# Tuning a nanobody against a Venturia Lsm protein

The target is an Lsm domain-containing protein from Venturia. The site combines its N-terminal helix with a neighboring stretch of β-strand.

Target: MDPYTYLMQFVNQTLRIEIHDERFFIGRLKCVDQGCNLILVGTHEYRPPTDVQDQRRLITLGRHPTGHIPYESRFVGLVVIPKTQQRRLELEQQASDTNARAPFQLSPHGDHREPLRLV

Starting nanobody: QVQLVESGGGLVQAGGSLRLSCAASGRTSGISTMAWFRQAPGKEREFVAAVYLNGDTKYADSVKGRFTISRDNAKNTVFLQMNSLKPEDTAVYYCAARRIITGDLSEEEFAYWGQGTQVTVSS

This is the structural model for those sequences.
Amino acid sequence: MDPYTYLMQFVNQTLRIEIHDERFFIGRLKCVDQGCNLILVGTHEYRPPTDVQDQRRLITLGRHPTGHIPYESRFVGLVVIPKTQQRRLELEQQASDTNARAPFQLSPHGDHREPLRLV
Amino acid sequence: QVQLVESGGGLVQAGGSLRLSCAASGRTSGISTMAWFRQAPGKEREFVAAVYLNGDTKYADSVKGRFTISRDNAKNTVFLQMNSLKPEDTAVYYCAARRIITGDLSEEEFAYWGQGTQVTVSS
């Protein structure tokens, strides 16, 4: 299955999209073009804290105070995520599974999986 | 946040069949791909089969034509029908799931794992 056809199945789903500068976006996928650029609506941007690497180390060591890295969020509405910026795409929790009361309940990566780091 | 429970493993004679099941529970709405991996004694864990959210499938070459993976999205359950079993199919079979919708099917792309179920094929 080509990447465009594969991504089309997620239109109208809420996605979490991490980009290469470690920001991530949560929004509803509106459109996919043939270059696999993604258009999200209702989107929040999440920025890592400046000490995110130190906090990740504490999580790995089991010494993080909350086990959760607090990202700063802002509403950005309609955004286009270019294919070249897309580092990691995940299907986000559907509102119906949580009684539709916590649509922006965030955890970095959701499963505490560390991204690959290139030096 | 997602728990995976396998069932259906056991002892079977060569040429026989088994059907494995794996039920996902917890926060399952974000599961994009479910898969089976297996690990034989003294070998690395290897990919067996995967099923995507849309029902598309992928198989390791060693099991094509003999194994069938299927998924019930309403129950968040994946099945592996294993036919024409051979002694080399003997392994612990692991159910795996992921939220990621991009990337390959390497085991590093799967965040959630069951405990495994033993399949033993006697000659």

Every structure and outcome here was computed, so effects on binding are plausible estimates rather than measurements. Numbering is sequential along each chain, not an antibody scheme. Substituted residues always belong to the nanobody, and the partners they touch to the target.

## 1. Positions 30, 52 and 53

Tyrosine replaced Gly30, which grazed target Leu91 and Glu92; glutamate replaced Tyr52, which lay against Tyr6; and isoleucine replaced Leu53, which met Phe10. Relative to the starting design, this was likely detrimental to binding. No reliable pose emerged, though trading an aromatic contact for a charge may have contributed.

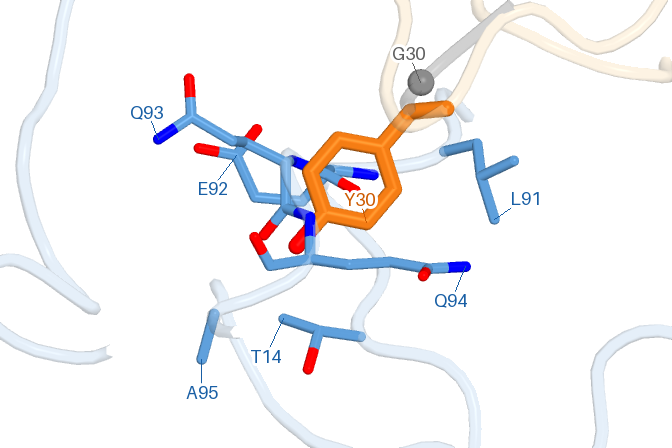
Tyrosine in place of Gly30, overlaid on the earlier pose near target Leu91 and Glu92, with the old residue gray, the new orange and the target blue. Dashes in these pictures mark polar contacts in a single prediction; some don't hold up in repeat predictions, and the text doesn't count them.

## 2. Positions 57, 101 and 103

Alanine replaced Thr57, and leucine replaced both Ile101 and Gly103. Only Ile101 had steady partners: target Tyr6, Phe10, Leu15 and Leu89. The mutant was predicted to bind far more strongly and became the working design. In a shifted pose, Leu103 covered target Met1, Asp2, Pro3 and Tyr6, while Leu101 kept a backbone hydrogen bond with Leu89. Covering that largely nonpolar patch plausibly helped, though the substitutions came together.

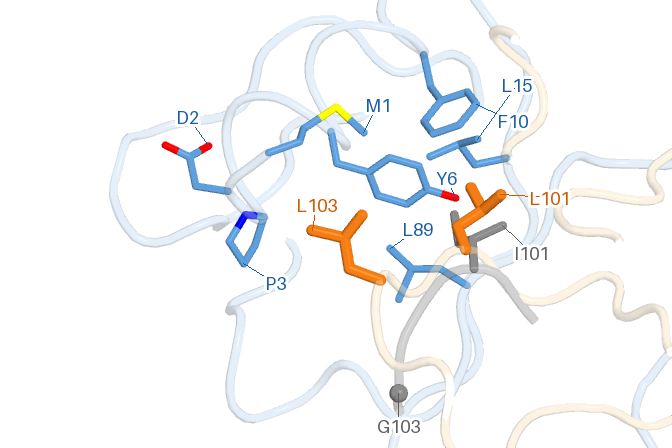
Leucines in place of Ile101 and Gly103, with target Met1, Pro3, Tyr6, Phe10 and Leu89.

## 3. Positions 27, 54 and 101

Serine replaced both Arg27, now without a steady partner, and Asn54, which touched target Gln9. Valine replaced Leu101, nestled among Phe10, Leu15 and Leu89 through Leu91. The modelled complex showed severely impaired binding. Its pose was uncertain, so I can only suggest that valine underfilled this pocket.

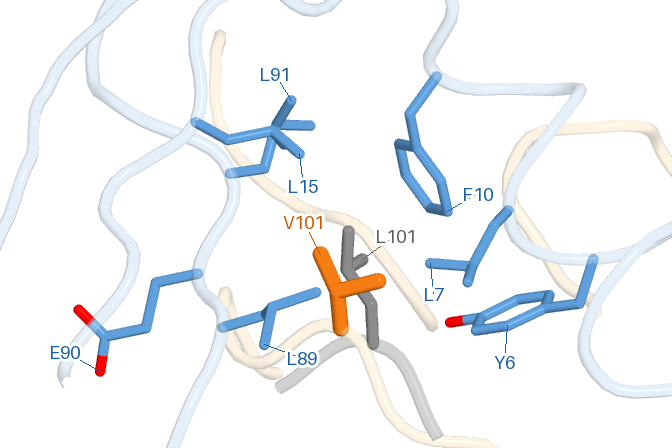
Valine in place of Leu101, among target Phe10, Leu15, Leu89 and Leu91.

## 4. Positions 27, 29 and 101

Lysine replaced the unengaged Arg27, leucine replaced Ser29, which brushed target Gln93, and phenylalanine replaced Leu101 in the pocket. Predicted affinity fell far below the working design's. Again no pose could be trusted; the ring may have been too bulky, but either other substitution could share responsibility.

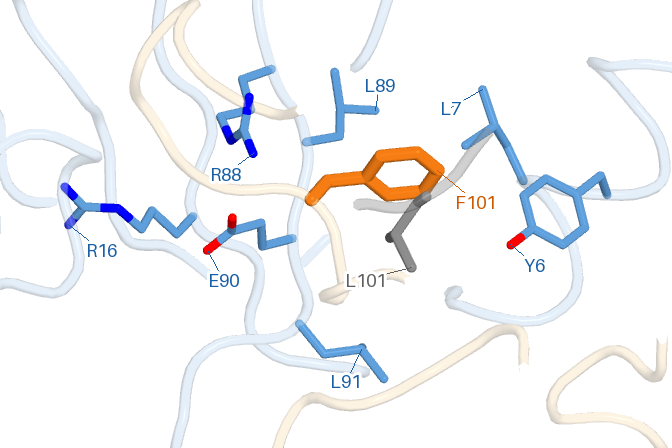
Phenylalanine in place of Leu101, overlaid on the earlier pose near target Tyr6, Leu7 and Leu89.

## 5. Position 101

Isoleucine went back in place of Leu101, beside target Phe10, Leu15 and Leu89. This was likely highly beneficial for binding, and it was carried forward. Ile101 kept leucine's contacts and added target Tyr6, while nanobody Ser32 reached Phe10 and nanobody Leu53 reached Gln13 and Leu91. The two side chains are isomers, so the pocket apparently prefers the β-branched shape.

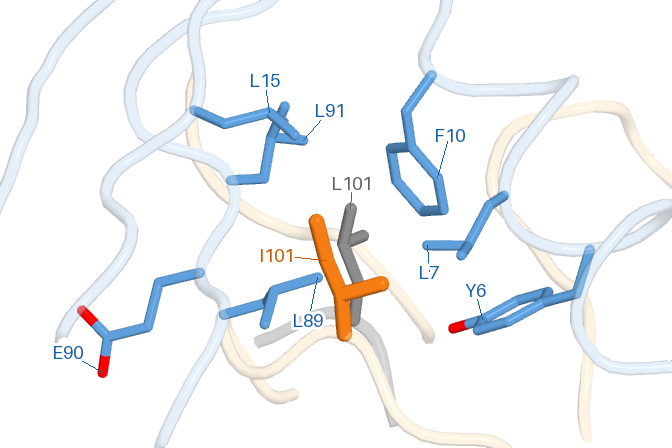
Isoleucine in place of Leu101, among target Tyr6, Phe10, Leu15 and Leu89.

## 6. Positions 52, 54 and 103

Glutamine replaced both Tyr52, resting on target Met1 and Tyr6, and Asn54, bonded through its backbone to Gln9. Phenylalanine replaced Leu103, which covered Met1, Pro3 and Tyr6. The mutant was a much weaker predicted binder, with no dependable pose. Both mutants lacking Tyr52 had now fared poorly, although neither isolated it.

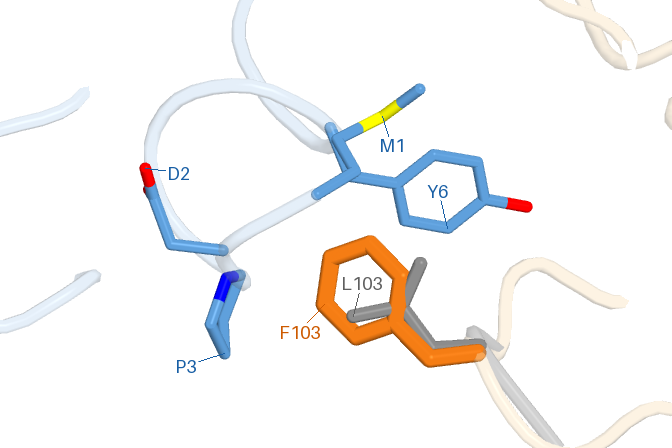
Phenylalanine in place of Leu103, overlaid on the earlier pose by target Met1, Pro3 and Tyr6.

## 7. Position 56

This mutant had leucine in place of Asp56, which touched target Met1. The complex showed impaired binding in the model. Leucine still met Met1, but nanobody Leu53 lost target Gln13 and Leu91. The contacts do not explain why, but extra hydrophobicity seemed to buy nothing here.

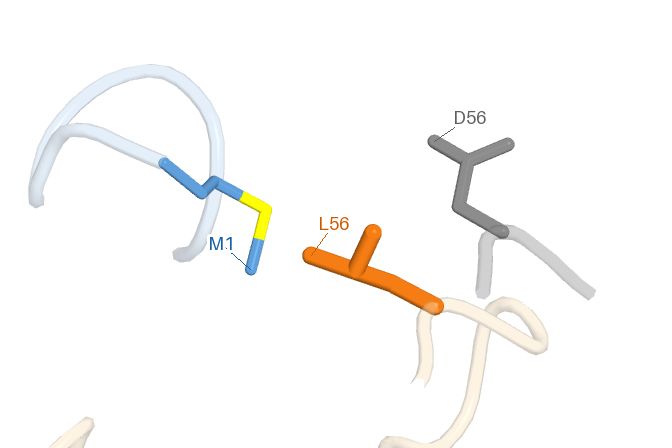
Leucine in place of Asp56, beside target Met1.

## 8. Positions 32, 54 and 102

Isoleucine replaced Ser32, against target Phe10 and Leu91; threonine replaced Asn54, at Gln9; and serine replaced Thr102, whose backbone bonded to Tyr6. Computed affinity decreased. Ile32 kept its partners, but the pose shifted, both those hydrogen bonds disappeared, and nanobody Ser29 lost its backbone bond with target Gln94. Isoleucine's bulk may have displaced the loops.

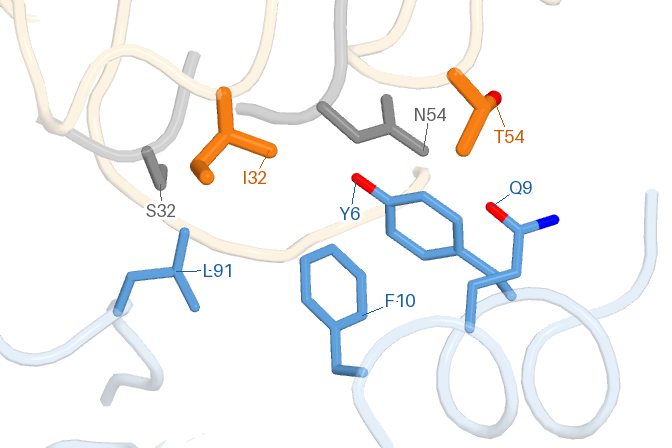
Isoleucine in place of Ser32 and threonine in place of Asn54, with target Tyr6, Gln9, Phe10 and Leu91.

## 9. Position 103

Arginine replaced Leu103, which lay over target Met1, Pro3 and Tyr6. This was likely detrimental to binding. Arg103 hydrogen-bonded to the Met1 backbone and touched Asp2, Pro3 and Tyr6, but formed no salt bridge. The patch seems to value a compact hydrophobic cover above an extra polar bond.

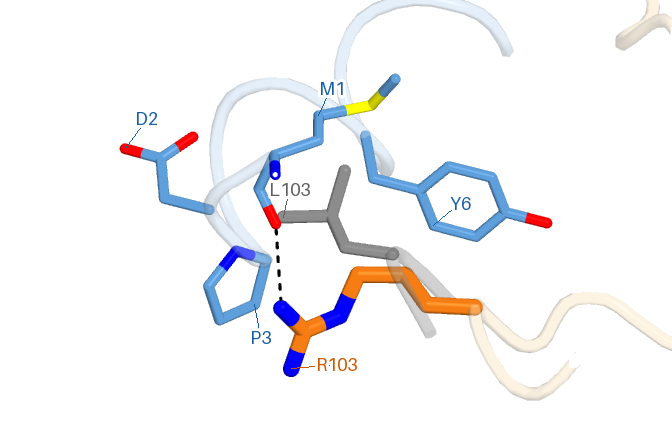
Arginine in place of Leu103, with target Met1, Asp2, Pro3 and Tyr6.

## 10. Positions 30, 54 and 100

Aspartate replaced both Gly30, near target Leu91 and Glu92, and Asn54, at Gln9. Tryptophan replaced Ile100, which leaned on Arg88. The mutant was predicted to be a far weaker binder and could not be placed reliably. Repulsion from target Glu92 or crowding by tryptophan are possible causes.

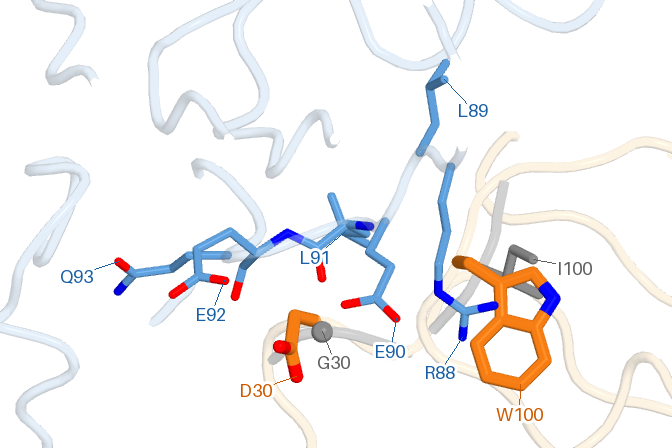
Tryptophan in place of Ile100 and aspartate in place of Gly30, overlaid on the earlier pose along target Arg88 through Gln93.

## 11. Position 29

Histidine replaced Ser29, which touched target Gln93, hydrogen-bonded to Asp97 and paired backbones with Gln94. Modelled binding was greatly impaired. His29 made neither bond and only skimmed Gln93, while nanobody Leu53 lost target Gln13, Leu91 and Gln94. Serine's small size probably let CDR1 approach closely enough to bond.

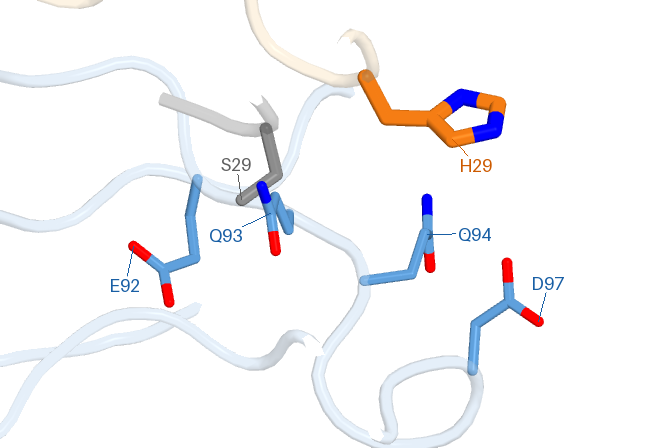
Histidine in place of Ser29, near target Gln93, Gln94 and Asp97.

## 12. Positions 56, 57 and 101

Serine replaced Asp56, at target Met1; threonine replaced the unengaged Ala57; and leucine replaced Ile101 in the pocket. Predicted affinity dropped sharply. The pose moved, Ser56 scarcely reached Met1, Leu101 missed Tyr6 and Leu91, and nanobody Ser32 left Phe10 and Leu91. This agreed with the preference for isoleucine in mutant 5.

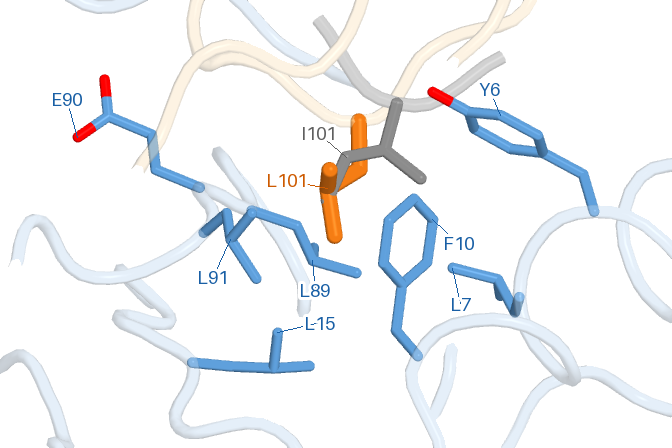
Leucine in place of Ile101, with target Tyr6, Phe10, Leu15 and Leu91.

## 13. Positions 53, 99 and 100

Isoleucine replaced Leu53, which contacted target Gln9, Phe10, Gln13, Leu91 and Gln94. Tyrosine replaced Arg99, which hydrogen-bonded to the Leu91 backbone and formed a salt bridge with Glu92. Valine replaced Ile100, at Arg88. The combination was likely very damaging to binding. In a shifted pose, Val100 retained Arg88, but Ile53 kept only Phe10 and Tyr99 merely touched Glu90. Losing arginine's grip on the acidic strand probably contributed.

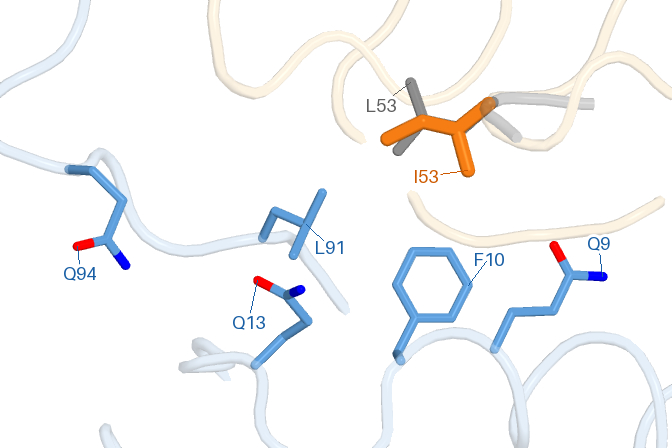
Isoleucine in place of Leu53, with target Gln9, Phe10, Gln13, Leu91 and Gln94.

## 14. Positions 30, 31 and 102

Tyrosine replaced Gly30 and histidine replaced Ile31, both lightly touching target Leu91. Leucine replaced Thr102, backbone-bonded to Tyr6. The result was a weaker predicted binder. Leu102 preserved that bond, but neither ring found a firm contact, and nanobody Ser29 lost its bond with target Gln94. The rings may have caused the accompanying shift in pose.

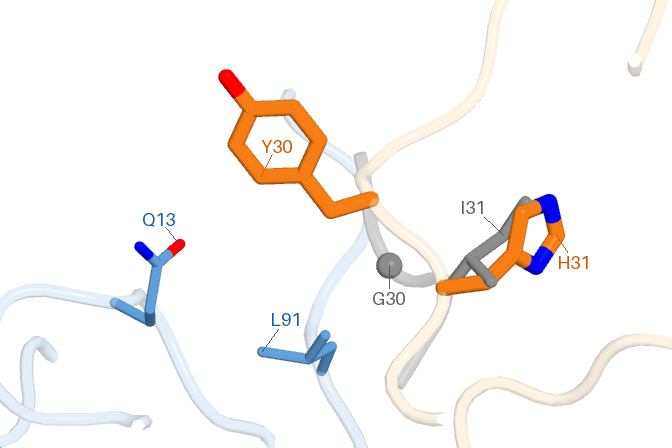
Tyrosine in place of Gly30 and histidine in place of Ile31 near target Gln13 and Leu91, with the old binder overlaid on the new pose.

## 15. Positions 32, 54 and 104

Alanine replaced Ser32, against target Phe10 and Leu91. Arginine replaced both Asn54, at Gln9, and Asp104, which had no steady partner. The complex showed improved predicted binding, and this became the working design. Ala32 and Arg54 kept their predecessors' contacts, and Arg104 stayed free. Nanobody Thr33 and Asp56 gained hydrogen bonds to target Tyr6 and Gln9, respectively, although nanobody Leu53 lost contacts. Alanine plausibly suits its nonpolar neighbors, but no substitution can be credited alone.

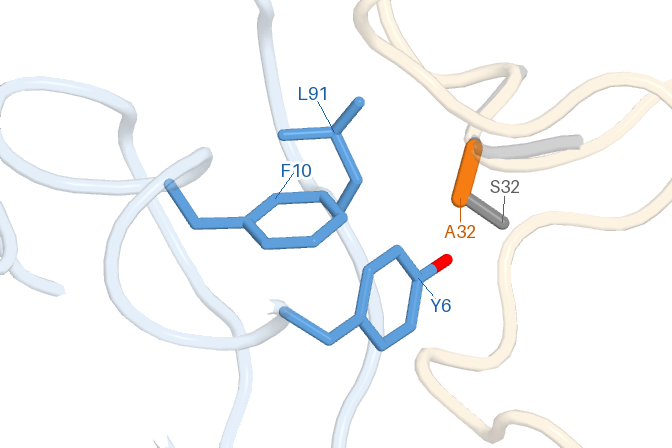
Alanine in place of Ser32, with target Tyr6, Phe10 and Leu91.

## 16. Positions 32, 54 and 56

Serine returned in place of Ala32, at target Phe10 and Leu91, and asparagine in place of Arg54, at Gln9. Serine also replaced Asp56, which touched Met1 and bonded to Gln9. Computed affinity decreased. The restored residues kept their contacts, but Ser56 lacked the Gln9 bond and nanobody Thr33 lost its bond to target Tyr6. These losses may have outweighed a regained salt bridge from nanobody Arg99 to target Glu92.

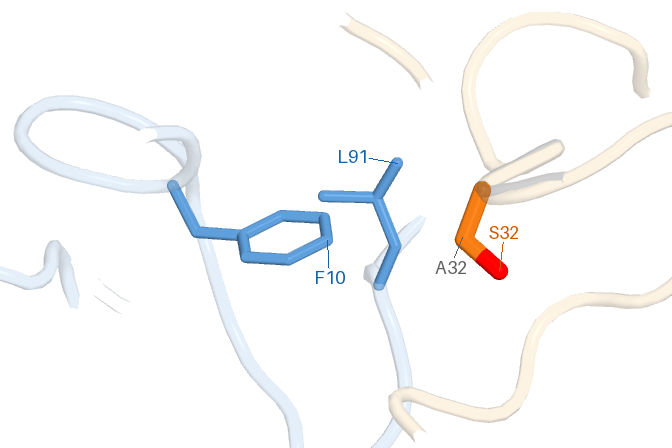
Serine in place of Ala32 beside target Phe10 and Leu91, with the old binder overlaid on the new pose.

## What the predictions favor

Mutant 15 was the best overall, with a confidently modelled interface and far stronger predicted binding than the start. It carried Ala32, Arg54, Ala57, Leu103 and Arg104.

Final nanobody: QVQLVESGGGLVQAGGSLRLSCAASGRTSGIATMAWFRQAPGKEREFVAAVYLRGDAKYADSVKGRFTISRDNAKNTVFLQMNSLKPEDTAVYYCAARRIITLRLSEEEFAYWGQGTQVTVSS

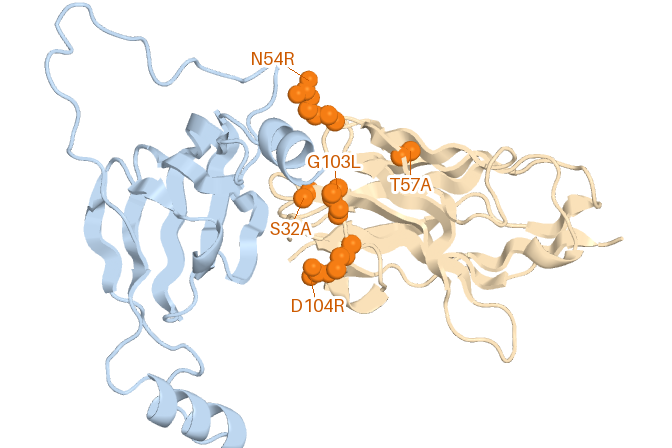
The final complex, target pale blue and nanobody pale orange, with side chains that differ from the start as orange spheres.

The predictions favor a hydrophobic CDR3 paired with the target strand. Nanobody Ile101 fills the pocket formed by target Tyr6, Phe10, Leu15, Leu89 and Leu91, while its backbone and that of Arg99 bond to Leu89 and Leu91, respectively. Nanobody Leu103 covers the target's N-terminal patch.

Around that core, the models favor a small serine at nanobody position 29, near target Gln94, and aspartate at 56, near Gln9. With less certainty, since they never changed alone, they support a small residue at 32, tyrosine at 52, leucine at 53 and arginine at 99.

The clearest things to avoid are leucine at 101 or 56, arginine at 103 and histidine at 29. Larger side chains at 30 through 32 also consistently accompanied weaker predicted binding.